User: What chemical problem does this site on GroES, the bacterial co-chaperonin, pose for a binder?

Expert: Its strands and loops mix hydrophobic side chains with charged ones and exposed backbone. A binder must cover the greasy parts without leaving buried polar groups unpaired. All structures and binding effects here are inferred by computation, not observed.

User: The target sequence is MPRTKSETAKQVEVRPLGDRVLIRPLEETESMRGGLYIPDTAKEKPQQGEVLAVGPGRIEDGKRILMEVEVGQRVLYGKYTGSELTLNDEQLLFVRESEILAVVS

The starting design, an 80-residue minibinder, is SIRRRIRRYERRLRRLERRLKRYADKLSPSDYSIIQILENSLRDYIKLAKDADEDTAERVFRKMDRIIDFMLRMFRDIRR

Predicted starting complex, target first:
Amino acid sequence: MPRTKSETAKQVEVRPLGDRVLIRPLEETESMRGGLYIPDTAKEKPQQGEVLAVGPGRIEDGKRILMEVEVGQRVLYGKYTGSELTLNDEQLLFVRESEILAVVS
Amino acid sequence: SIRRRIRRYERRLRRLERRLKRYADKLSPSDYSIIQILENSLRDYIKLAKDADEDTAERVFRKMDRIIDFMLRMFRDIRR
């Protein structure tokens, strides 16, 4: 009976608080040029990501302001925004909803 | 009624929790953790719906439906 590392696939207590959104960044080369990275990387273009989880919404004046973004949406966000989170071997990102520029799909 | 709908979501959450345990070996560690995060979000939304007025509760239910659909899609992608 295996019991140490494999059966303790981590119990995760991570959840977005307030108006935070957990995003899986998408590689821009996969959606733009079939995997070809465009050398103009100094360009300050928005990043795309998939929404993995959303918080309950911030509270203002005792009222819950529900989130507008939803799990499963593809969104655009600013290149230099958010806080990085490594979950197991995957790099994820927390942003505030206000830092999301657009819902793509 | 809102209470009846909340109990329905509570039952669905329990079923999703059991499914996660059943498929634990077939999920990547990252996907397993993401589903756990989504289960926590559902718990939070259930609490929110219990204290909400009817209009807010309806909006919360719609958000929970989208979370559940996403989780089910993750489970379906394993079985391919």

Each step mutates the working design, the best binder so far. Is S to R at position 33, with T to N at 56, a downgrade?

Expert: Yes, a predicted downgrade, with no reliable pose. In helix 2, S33 packs against target L87 and hydrogen-bonds to N88, while T56 in helix 3 only grazes target L66. Arginine may be too bulky for the serine's place.

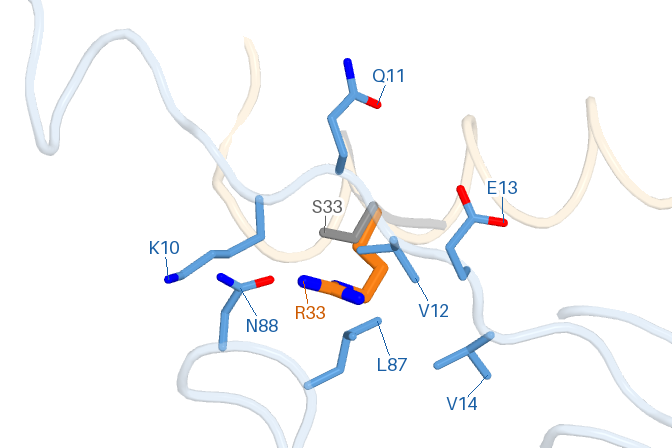
S to R at 33, overlaid on the earlier pose near target L87 and N88, with the old side chain gray, the new orange and the target blue. Each close-up shows one of several predicted models, with close polar atoms joined by dashes; only those that persist from model to model count as bonds in the text.

User: Do I to M at 37, K to R at 63 and R to Y at 66 improve recognition?

Expert: No, predicted recognition worsens, and the pose is uncertain. I37 in helix 2 covers target V12 and V14. In helix 3, K63 and R66 both form salt bridges with target E70, which tyrosine cannot do. Any of the three could be responsible.

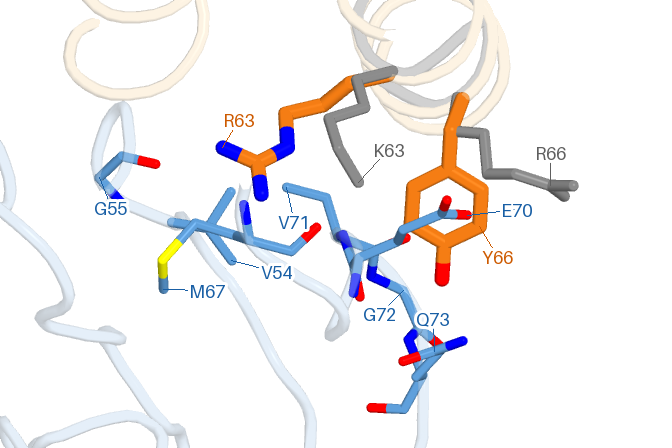
K to R at 63 and R to Y at 66, overlaid on the earlier pose near target M67 and E70.

User: Would you expect Q to F at 36 and K to D at 63 to destabilise the complex?

Expert: Yes, it is likely destabilised, with no dependable placement. Phenylalanine cannot reproduce the hydrogen bonds from Q36 to target Q11 and the V12 backbone, and aspartate may repel target E70.

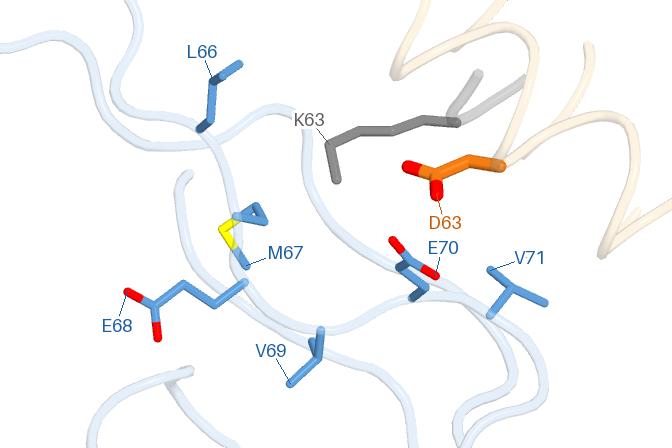
K to D at 63, with target M67, E68 and E70.

User: Should L to I at 48 with R to D at 66 count as a downgrade?

Expert: Yes, a computed downgrade, without a settled pose. L48 in helix 2 rests against target R64, and isoleucine mainly alters its shape. Aspartate at 66 reverses a charge beside target E70, which seems the likelier cost.

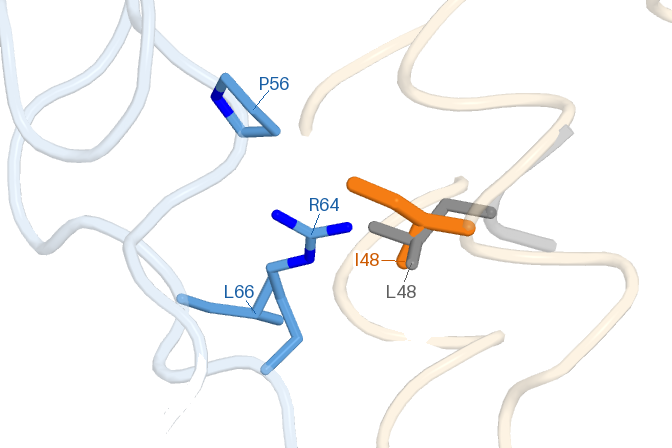
L to I at 48, with target P56, R64 and L66.

User: Do P to L at 29 and Y to F at 45 improve recognition?

Expert: No, predicted recognition is about the same, so neither is kept. In helix 2, L29 retains proline's contact with target N88, adds a hydrogen bond to it through its backbone and reaches K5. F45 lacks tyrosine's hydrogen bond to the target G55 backbone but lies against V54 and P56. Gains and losses may cancel.

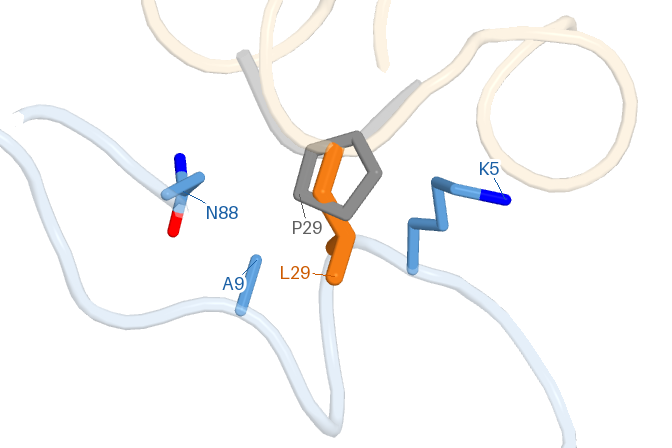
P to L at 29, with target K5, A9 and N88.

User: Would S to D at 33 and R to W at 59 destabilise the complex?

Expert: Yes, probably, and no clear pose emerges. Aspartate brings charge against target L87, and tryptophan adds bulk where R59, in helix 3, meets target L66. Both charged replacements for S33 fare poorly, hinting at a preference for something small and neutral, though neither comes alone.

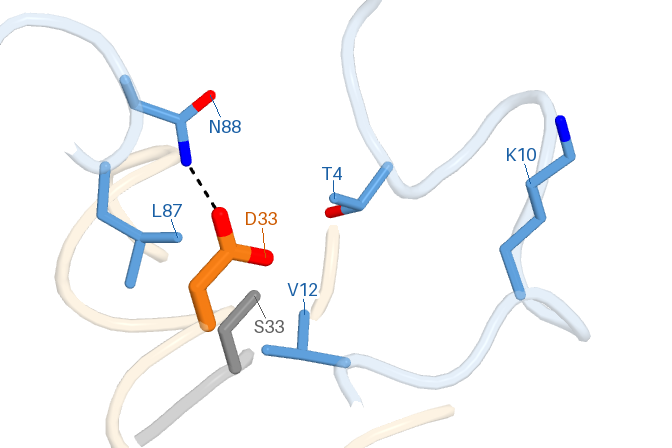
S to D at 33, with target V12, L87 and N88.

User: Are S to T at 30, Q to L at 36 and R to Y at 59 a downgrade?

Expert: Yes, a predicted downgrade, with the binder's placement unresolved. Threonine keeps the hydroxyl that S30 offers target E90, but leucine removes the hydrogen-bonding amide of Q36, and tyrosine puts a ring by target L66. Their effects cannot be separated.

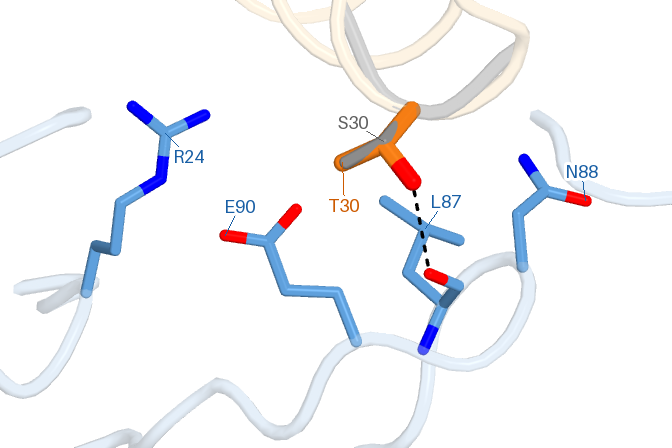
S to T at 30, with target R24, N88 and E90.

User: Do V to I at 60 and K to R at 63 improve recognition?

Expert: No, modelled recognition worsens, with no trustworthy pose. V60 and K63 both touch target L66, and K63 also hydrogen-bonds to the M67 backbone. Both mutations preserve the chemistry but add size, so space along this target loop may be tight.

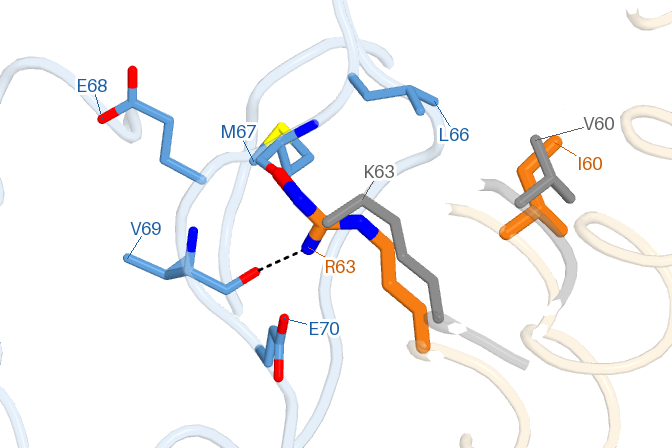
V to I at 60 and K to R at 63, with target L66, M67 and E70.

User: Would D to E at 31 and N to D at 40 destabilise the complex?

Expert: No, stability likely stays the same, and the working design stands. In helix 2, E31 loses the salt bridge that D31 makes with target R24. N40 only brushes target V12, E13 and V14, and D40 has no lasting contact. That salt bridge appears dispensable here.

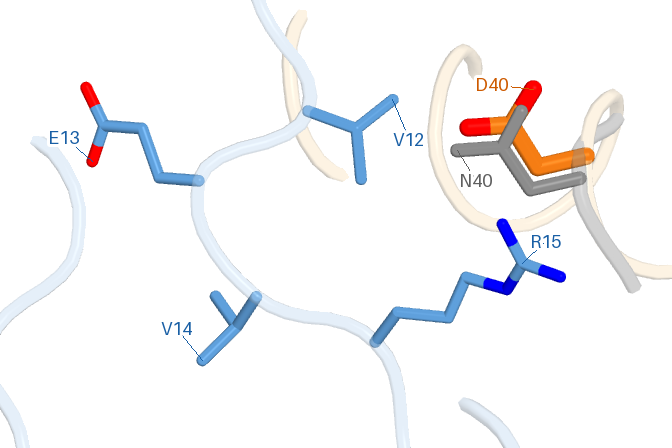
N to D at 40, with target V12, E13, V14 and R15.

User: Is I to M at 34 with D to E at 44 a downgrade?

Expert: Yes, a predicted downgrade, lacking a reliable pose. In helix 2, I34 sits against target L52 and D44 pairs with target R15. Both replacements are longer and more flexible, which may spoil either fit.

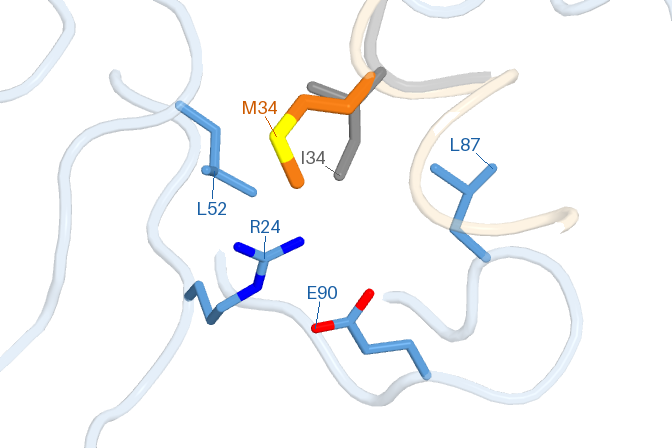
I to M at 34, overlaid on the earlier pose near target L52 and L87.

User: Do I to L at 34 and N to D at 40 improve recognition?

Expert: No, computed recognition worsens, and the pose is doubtful. Since D40 is tolerated alongside E31, suspicion falls on L34. Isoleucine's branched shape may suit target L52 better than either leucine or methionine.

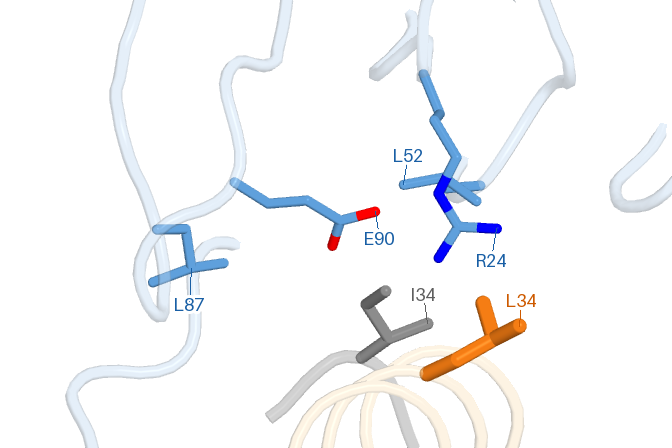
I to L at 34, with target R24, L52 and L87.

User: Would R to K at 59 and K to H at 63 destabilise the complex?

Expert: No, it is predicted to be greatly stabilised, and both enter the working design. K59 still lies against target L66. H63 gives up lysine's L66 contact and E70 salt bridge, but keeps the hydrogen bond to the target M67 backbone and packs against M67 and E70. A compact polar ring may fit this loop better, though the mutations share the credit. Binder Y45 also gains packing with target V54 and G55.

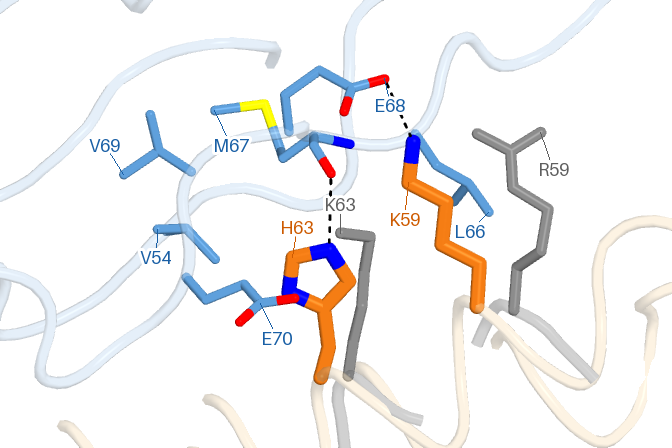
R to K at 59 and K to H at 63, with target L66, M67 and E70.

User: Is N to E at 40 with Y to F at 45 a downgrade?

Expert: Yes, a large predicted downgrade. N40 now rests against target R15, which E40 hardly reaches. F45 keeps target V54 and P56 but loses both the packing and the backbone hydrogen bond at G55. F45 is tolerated in the earlier step, so either glutamate is costly or the hydroxyl matters more in this design.

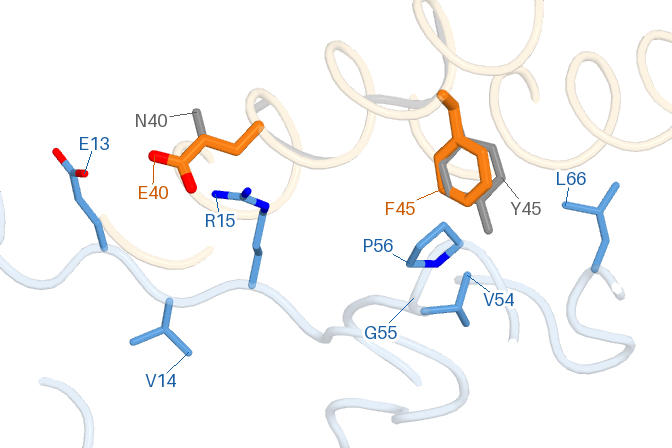
N to E at 40 and Y to F at 45, with target R15, V54, G55 and P56.

User: Do S to Q at 28 and H to F at 63 improve recognition?

Expert: No, predicted recognition worsens sharply, with no convincing pose. S28, in a binder loop, has no persistent target contact, which points toward position 63. Phenylalanine offers a ring but cannot hydrogen-bond to the target M67 backbone.

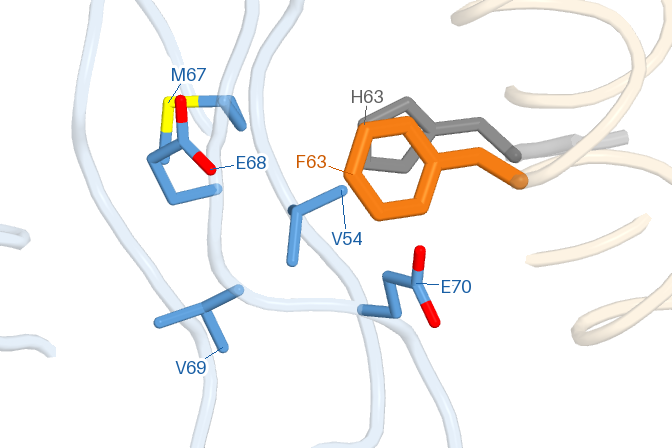
H to F at 63, overlaid on the earlier pose near target M67 and E70.

User: Would R to M at 62, R to H at 66 and I to L at 67 destabilise the complex?

Expert: Yes, likely by a wide margin, and the placement becomes uncertain. Both helix 3 arginines form salt bridges with target E70, and I67 contacts target V71. Losing both charges, reshaping the hydrophobic contact, or the combination could explain it.

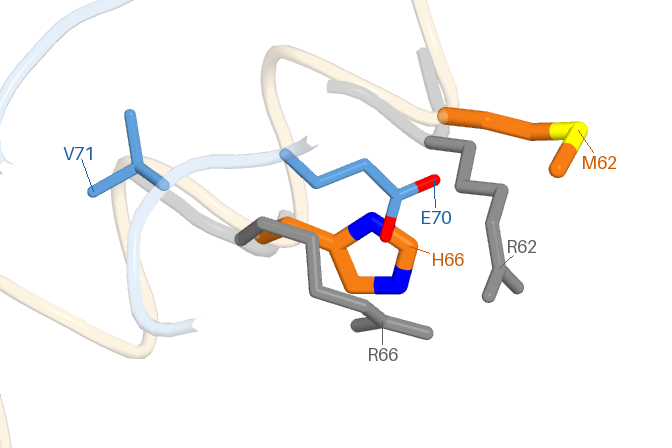
R to M at 62 and R to H at 66, with target E70 and V71.

User: Are L to N at 38, T to N at 56 and R to A at 66 a downgrade?

Expert: No, a predicted upgrade, and all three are carried forward. In helix 2, N38 trades leucine's contact with target V71 for a hydrogen bond to the L52 backbone, plausibly satisfying a polar group on that strand. N56 touches target L66, as threonine does. A66 loses the salt bridge and only skims target E70 and V71, so that bridge is not essential, and the earlier losses at 66 may reflect the particular replacements or accompanying mutations. No single mutation can claim the gain.

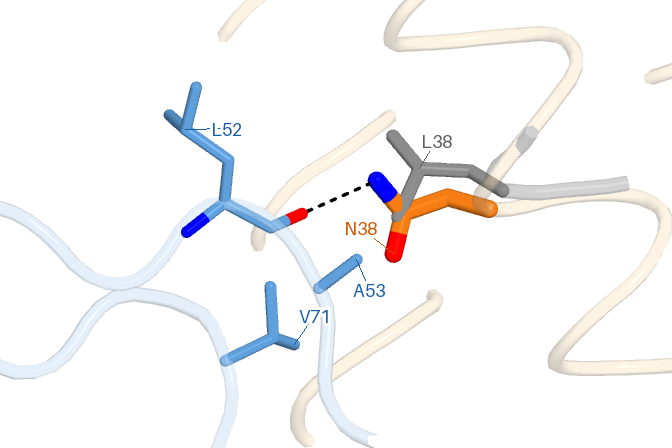
L to N at 38, with target L52, A53 and V71.

User: Do S to I at 30, N to D at 40 and L to I at 48 improve recognition?

Expert: No, predicted recognition is essentially unchanged, so none is kept. I30 exchanges a hydrogen bond to target E90 for packing against L87, N88 and E90. D40 loses the hydrogen bond N40 now makes to target E13 and just grazes R15. I48 meets target P56 and R64 as leucine does. The added packing may offset the lost bonds.

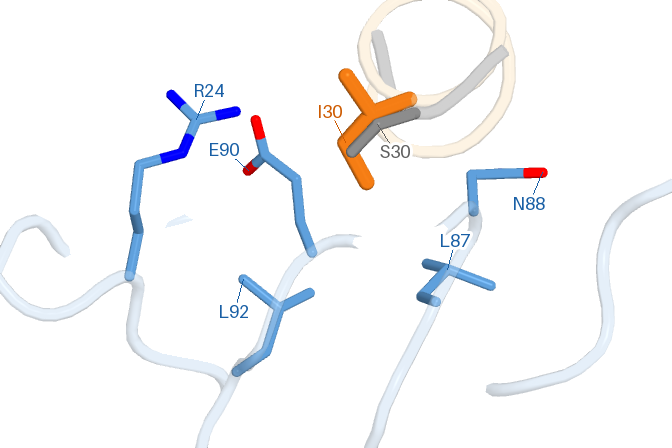
S to I at 30, with target L87, N88 and E90.

User: Which design comes out best?

Expert: The one carrying N38, N56, K59, H63 and A66, predicted to bind far better than the start, with a confidently modelled interface. Its sequence is SIRRRIRRYERRLRRLERRLKRYADKLSPSDYSIIQINENSLRDYIKLAKDADEDNAEKVFRHMDAIIDFMLRMFRDIRR

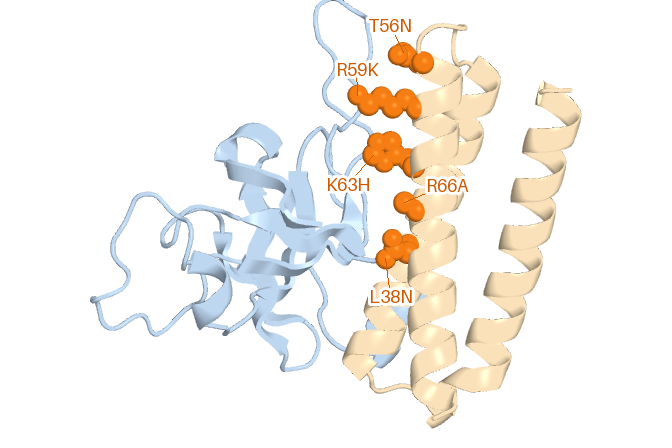
The final complex, with the target pale blue, the binder pale orange and side chains that differ from the start as orange spheres.

User: What does this target want from a binder?

Expert: The predictions favor hydrophobic cover from binder I34, I37, V60, I67 and F70 over target L52, V14, L66 and V71. Around that, they favor side chains that hydrogen-bond to target backbone: N38 to L52, Y45 to G55 and H63 to M67. Small, neutral S33 suits target L87 and N88, while binder D44, K59 and R73 pair with target R15, E68 and E50. Positions 30, 31 and 48 appear more forgiving, and alanine suffices at 66.

They disfavor charge at 33, hydrophobic replacements for Q36, reshaping I34, large aromatics at 59, acids facing target E70, and arginine or phenylalanine at 63. These preferences remain inferences, because every step changes several residues together.